Side-chain swaps in a minibinder against a Bacillota LysM domain-containing protein

Target sequence: MHYTVKVGDTLPSICQRFRVEVDDVLRINPSIRTVHHRLVVGQVIRLPATVVVDCPVPEPVLERIIPTAAGVTVRIVSLTRRRIPERVLICRVRGTRVISCIVVIRFTCALGWQTIFRRDDIGLPLQFMDTCCLLGDDREQVIIGGMSVTRNNPGLCFMVLGWHNDQVVELVNHLHTPIPQGTVRVEGSRLVVGSSTGQTSYVWNGSSMVESR

Starting minibinder, 66 residues: GALMPNPDGASAVRQIRFIRSLIRADPGMSAEDIVDKTIAEHRLPDTPEMREGLRDWVDAVRIEEQ

This is the structural model for those sequences.
């Protein structure tokens, strides 16, 4: 978007008002060299058109990223500790409520919202999405799951997503192995998985989630 | 869309079994009626989040019963 500088504007005040990063504005306005650059009334500057930290993802962006969706739930999740947190999307495939998708998207000024993780072959309804802190820092992870409804083995199916080695990774994947009467919760930095026969705790060891005795 | 709270596994199994029993007893019952009855039987919170989650189970059970 284009913005015309008014009396009293500074680059910091404009960035605060439009909730954009100063570095992103500098990047797309090469004539503005630093945050301290004196702006001239009537000067036209480019601003990143669409990003506020907590703003909903625009519907045209959702349609581009998941055109097969028949319903989208979006959560703000700080997977990477970037200033603009990632969005985790759960959706259904159009024409069915049983096939689900998980998509993670990230915003950059250069590319806008871009997909950085996708699973679109999940054969059960995904019904909950909880944020958690498992990695021993201020990054968040997300637990996504639902109940399998099979006649003989109804149970909990879930997955945990996190950021590791510069990508979104499946820290835990129980999507295909229903846990009878299963539960999943977080206690401190432990992932606690219950079943009809007991419970198991998992902790991050720096490279993977491992069972804690 | 709205998501239900992370369910208790034992309670969720009972709710799914109840839904299946309704579908088997009356295959023509509407999903809304099944959701209403399930909320009432199990004294569940009547919220949009709960209704959407129960509706997902209704739809999944119907497909499996075909």
């Amino acid at each position: 978007m284009h913005y015309t500088v008014k009396v009293g504007d500074t680059l910091p005040s404009i960035c605060q008002r439009f909730r954009v990063e100063v570095d992103d504005v500098l990047r797309i306005n090469p004539s503005i060299r630093t945050v301290h650059h004196r702006l001239v009334v009537g000067q036209v500057i480019r601003l990143p058109a669409t990003v506020v930290v907590d703003c909903p993802v625009p519907e045209p962006v959702l349609e581009r990223i998941i055109p097969t969706a028949a319903g989208v739930t979006v959560r703000i999740v700080s997977l990477t500790r970037r200033r603009i947190p990632e969005r985790v999307l759960i959706c259904r495939v159009r024409g069915t409520r049983v096939i689900s998708c998980i998509v993670v998207i990230r915003f950059t000024c250069a590319l806008g919202w871009q997909t950085i993780f996708r699973r679109d072959d999940i054969g059960l309804p995904l019904q909950f999405m909880d944020t958690c802190c498992l990695l021993g820092d201020d990054r968040e992870q997300v637990i996504i799951g639902g109940m399998s409804v099979t006649r003989n083995n109804p149970g909990l199916c879930f997955m945990v997503l996190g950021w590791h080695n510069d990508q979104v990774v499946e820290l835990v994947n129980h999507l295909h192995t229903p846990i009878p009467q299963g539960t999943v919760r977080v206690e401190g930095s432990r992932l606690v998985v219950g079943s009809s026969t007991g419970q198991t705790s998992y902790v991050w060891n720096g490279s993977s989630m491992v069972e804690s005795r | 869309g709205a998501l239900m709270p992370n369910p208790d596994g034992a309670s969720a199994v009972r709710q799914i079994r109840f839904i299946r029993s309704l579908i088997r007893a009356d295959p023509g019952m509407s999903a809304e009626d099944i959701v209403d009855k399930t909320i009432a039987e199990h004294r569940l919170p009547d919220t949009p989040e709960m209704r959407e989650g129960l509706r997902d189970w209704v739809d999944a059970v119907r497909i499996e019963e075909q």

The site on the target combined strand residues such as Q127, F128, D130 and M147 with loop residues such as V149, R151 and Q181. The binder met it with its N-terminal loop and its first and third helices. Every structure and outcome here was predicted by a model, and none came from an experiment.

The first variant was G53N/V61I/E64Y, in the binder's third helix. G53 had hydrogen-bonded through its backbone to target Q127, V61 had rested on target V149, and E64 had touched target T150 and bonded to the R151 backbone. After these swaps, predicted affinity was much lower. Y64 lay against target V149 and T150 without that bond, N53 only grazed Q127, and the binder's loop lost contacts. No single swap could be blamed.

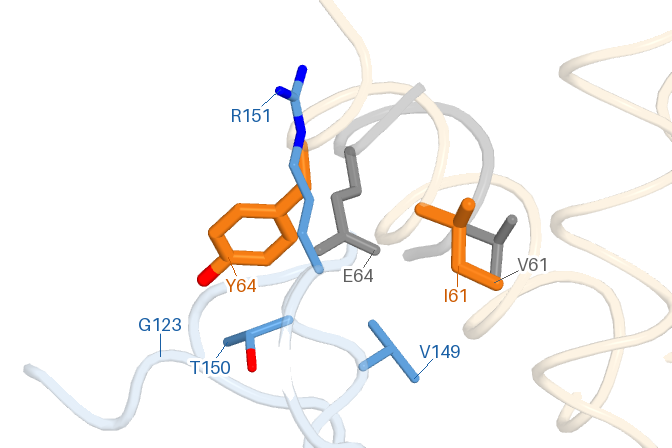
E64Y and V61I near target V149, T150 and R151, with old side chains gray, new ones orange and target residues blue. Here and below, any dashes link polar atoms that lie close in one sampled model; the discussion ignores those that don't recur across predictions.

G9H/R55Y/E65D changed a glycine that shared a backbone hydrogen bond with target G182, an arginine with no steady contact, and a glutamate paired with target R151. It seemed to hurt predicted binding badly, and the model could not place the binder reliably. Histidine may have crowded the close backbone approach, though it was not tested alone.

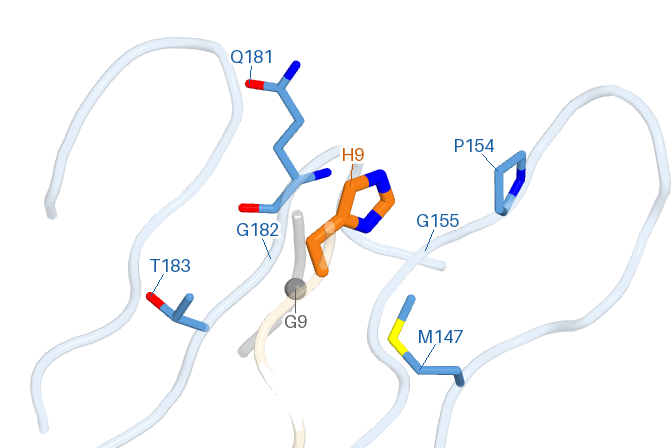
G9H with target M147, Q181 and G182.

In L3F/N6E/E65D, the binder's L3 had nestled against target T73 and Q127 through M129, N6 had hydrogen-bonded to target D130 and the V184 backbone, and E65 had paired with target R151. Predicted binding trailed far behind that of the parent sequence. F3 kept only Q127, while E6 and D65 hardly reached the target. An acid near the target's D130 was plausibly repelled.

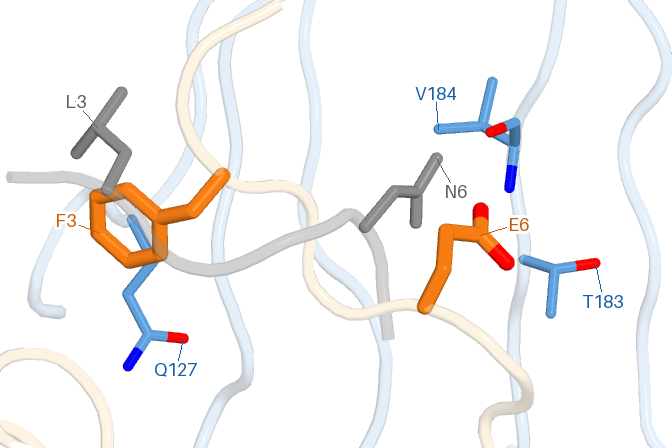
L3F and N6E with target Q127, T183 and V184, the old binder laid onto the new pose.

R55E/E64D reversed a charge away from the interface and shortened the glutamate touching target T150 and R151. Afterward, predicted affinity was about the same. E55 found no steady partner, and D64 still hydrogen-bonded to the target's R151 backbone, which may have been enough.

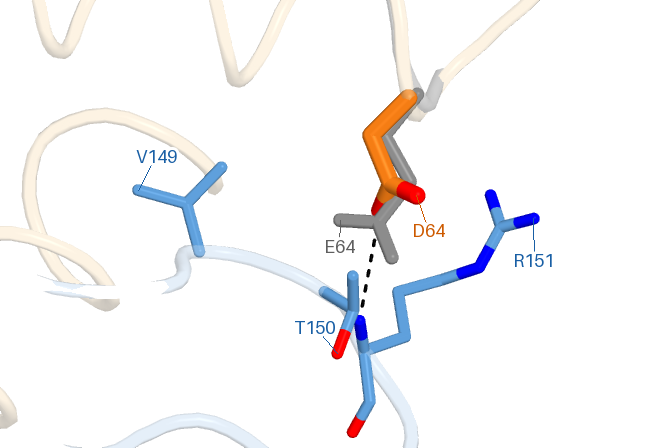
E64D beside target V149, T150 and R151.

A10L enlarged a first-helix alanine that sat against target Q181. On its own, it appeared very damaging to modelled binding. No dependable pose emerged, suggesting too little room for leucine.

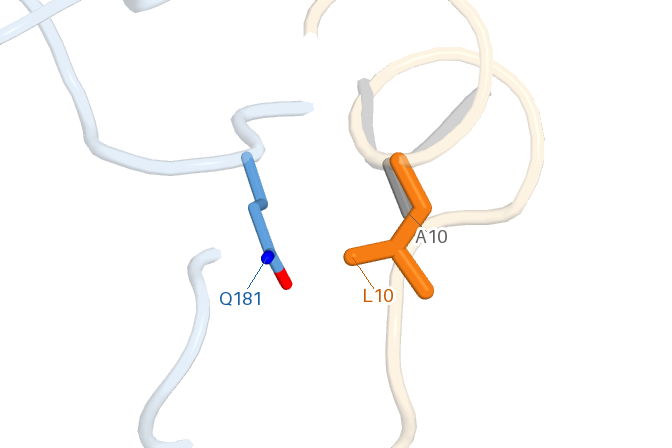
A10L near target Q181, the variant laid onto the earlier design's pose.

P7V/A60V replaced a loop proline resting on target F128 and M147 and an alanine resting on target P125 and V149. Predicted binding fell far short of the parent's. Both valines kept those partners and V60 added target V98, but the binder's N6 lost target F128 and D130. The branched side chains may have nudged the loop out of position.

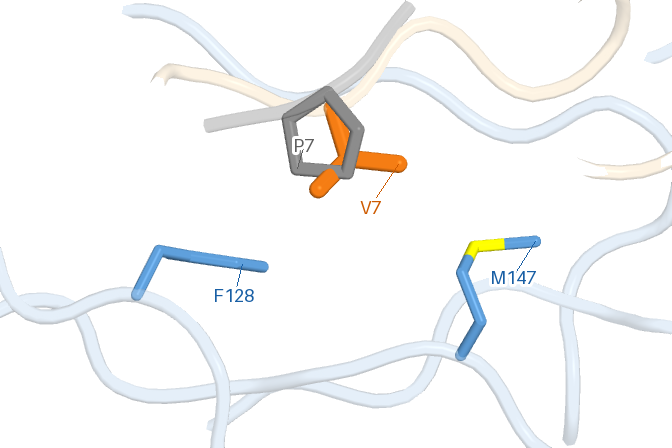
P7V against target F128 and M147.

N6K/R24E changed the binder's asparagine bonded to target D130 and an arginine lying near the like-charged target R151. After the pair, predicted affinity was higher. K6 formed a salt bridge with D130 while keeping target F128 and V184, and E24 formed one with R151. Matching opposite charges probably helped, though the credit could not be divided. This became the parent sequence.

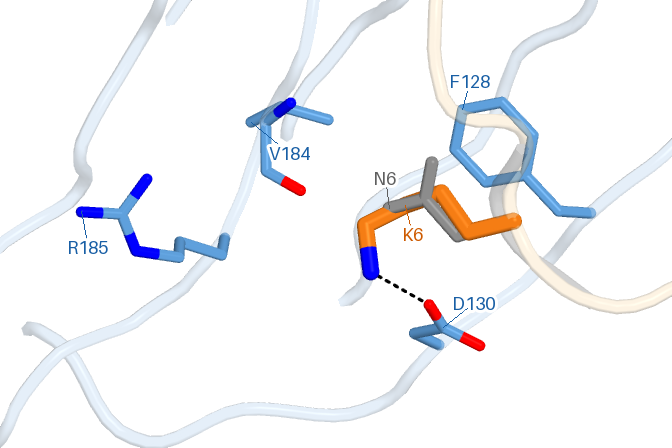
N6K among target F128, D130, V184 and R185.

P7N/I63V altered the proline on target F128 and M147 and an isoleucine on target R97 and V98. It looked neutral for predicted binding, and the parent stayed. N7 merely brushed target T183 and V184, V63 kept only V98, and the binder's G9 lost its backbone bond. The contacts did not explain why this cost so little.

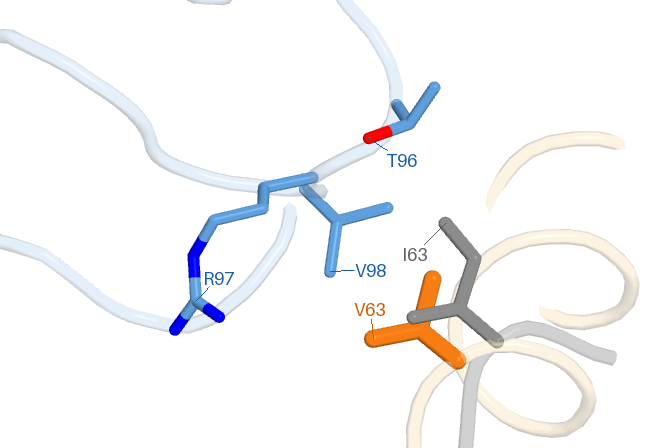
I63V beside target T96, R97 and V98.

M4F replaced a loop methionine lying against target Q127. Its predicted binding resembled the parent's, and it was not kept. F4 touched Q127 and made a backbone hydrogen bond to it, but the binder's L3 lost target I90 and Q127, perhaps cancelling any gain.

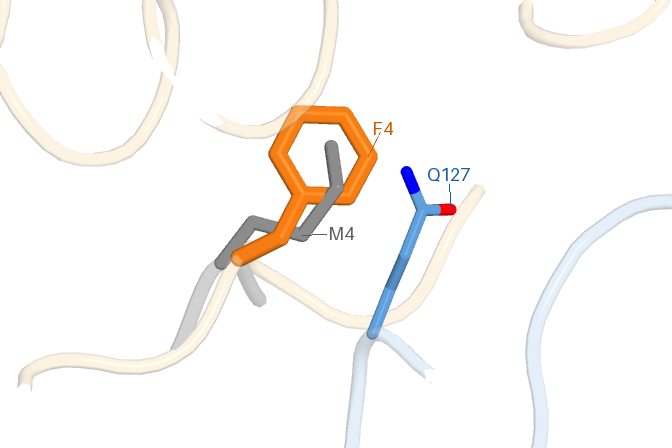
M4F next to target Q127.

I16W/R20Y/E24D reworked the first helix, where I16 had covered target M147 and V149, R20 had touched target R151 and bonded to the V149 backbone, and E24 had paired with R151. Predicted affinity dropped sharply. Y20 and D24 preserved similar interactions, but W16 sat against target T150, R151 and P154 instead. Tryptophan may have been too large for the hydrophobic patch that isoleucine filled.

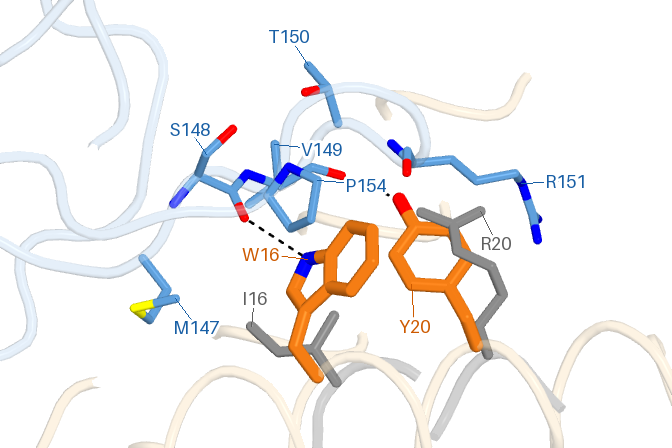
I16W and R20Y near target M147, V149, R151 and P154.

G9M gave a side chain to the binder's glycine bonded to target G182. It seemed to hurt predicted binding severely. M9 touched target M147, G155, L156, Q181 and G182, yet the backbone bond vanished and the binder's P7 came off target F128 and M147. As was suspected for histidine, added bulk probably wedged the partners apart.

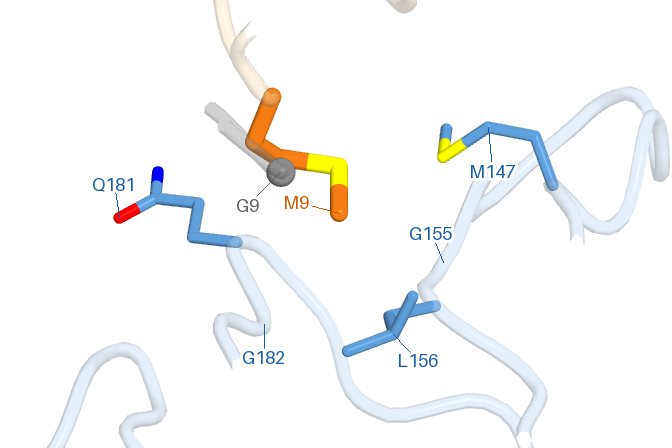
G9M among target M147, G155, L156, Q181 and G182.

S11A/V61I/E65D changed a serine with no steady contact, the valine on target V149 and the glutamate paired with target R151. Predicted binding surpassed the parent's, and all three swaps were carried forward. I61 and D65 kept the same partners and A11 had none, so the contacts offered little explanation. Alanine may have steadied the helix, or isoleucine fitted more snugly. Earlier losses involving V61I or E65D thus probably depended on their companion swaps.

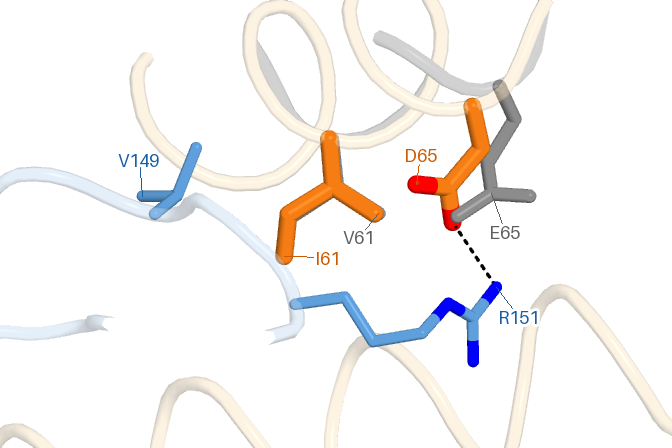
V61I and E65D with target V149 and R151.

L3F/E24R enlarged the leucine lying on target T73, I90 and Q127 through M129, and reverted the glutamate paired with target R151. After these swaps, predicted affinity was lower. F3 kept all of leucine's partners, while R24 traded a salt bridge for a neighboring like charge. Repulsion was the likelier cause, though phenylalanine was not cleared.

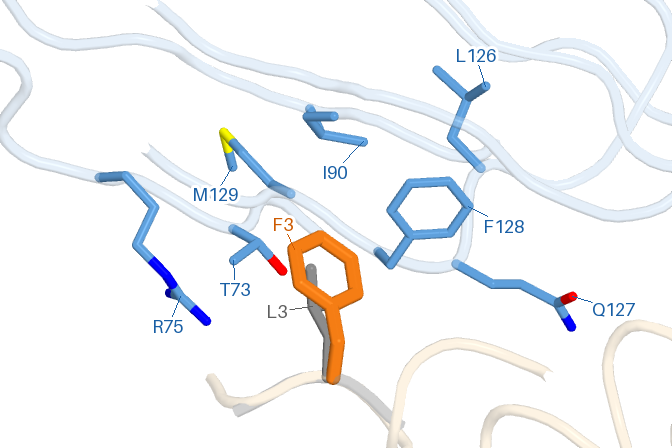
L3F against target T73, I90, Q127, F128 and M129.

A10L/I16W combined changes at the alanine on target Q181 and the isoleucine on target M147 and V149. It appeared to weaken modelled binding greatly, leaving no trustworthy pose. A10L had done that alone, so this said little about tryptophan.

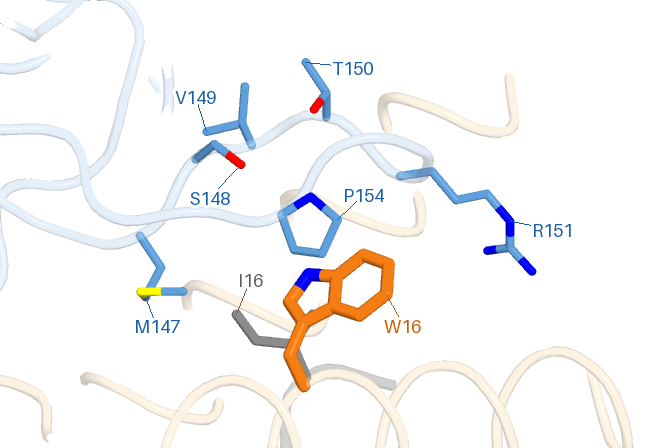
I16W near target M147, V149 and P154.

G53N returned by itself, at the glycine whose backbone bonded to target Q127. Predicted binding exceeded the parent's, making this the new parent sequence. N53 hydrogen-bonded to Q127, the binder's M4 regained a backbone bond there, and its P7 reached target L156, although some other loop contacts faded. Asparagine's amide likely suited the glutamine. Its earlier poor showing may have reflected E64Y or the different parent.

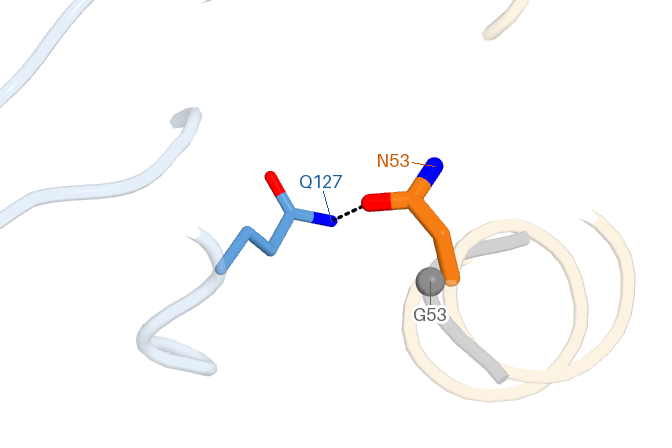
G53N beside target Q127.

P7F/R20M replaced the proline on target F128, M147 and L156 and the arginine that bonded to the target's V149 backbone beside R151. Afterward, predicted affinity was much lower. F7 kept proline's partners and gained a backbone bond to target V184, but the binder's G1 and L3 left target T73. M20 touched R151 without bonding to V149. A shifted loop or that missing bond could have been responsible.

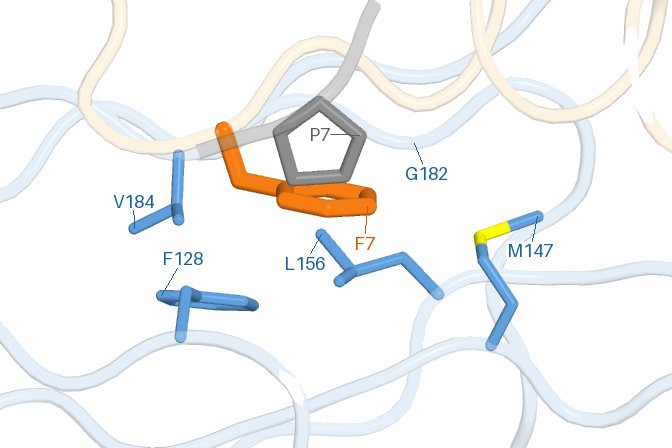
P7F among target F128, M147, L156 and V184.

The best design overall carried N6K/S11A/R24E/G53N/V61I/E65D. It had a confidently modelled interface and was predicted to bind far better than the starting sequence.

Final sequence: GALMPKPDGAAAVRQIRFIRSLIEADPGMSAEDIVDKTIAEHRLPDTPEMRENLRDWVDAIRIEDQ

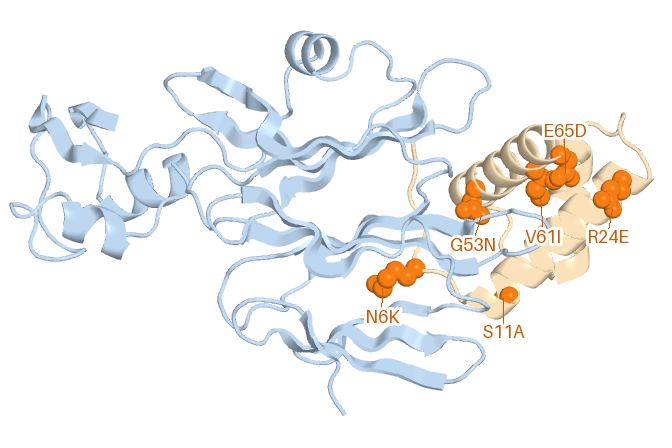
The final complex, with the target pale blue, the binder pale orange and side chains that differ from the start as orange spheres.

For this target, the predictions favored complementary charges: lysine at binder position 6 facing target D130, and acids at 24 and 65 facing target R151. They also favored hydrogen bonding to target Q127, with asparagine at binder position 53 joining W57. Hydrophobic side chains at binder positions 16, 57 and 61 covered the target's M147 and V149 patch, while L3 and P7 held the loop against the target's strands. The binder's D56 paired with target R92 and its R20 bonded to the V149 backbone, though neither was tested alone. Positions 4, 55 and 63 seemed more forgiving.

The clearest thing to avoid was bulk at binder positions 9 and 10, where the predictions favored glycine and alanine against target G182 and Q181. With less certainty, since these came in combinations, they also disfavored an acid at binder position 6, arginine at 24, and large aromatics at 7, 16 and 64.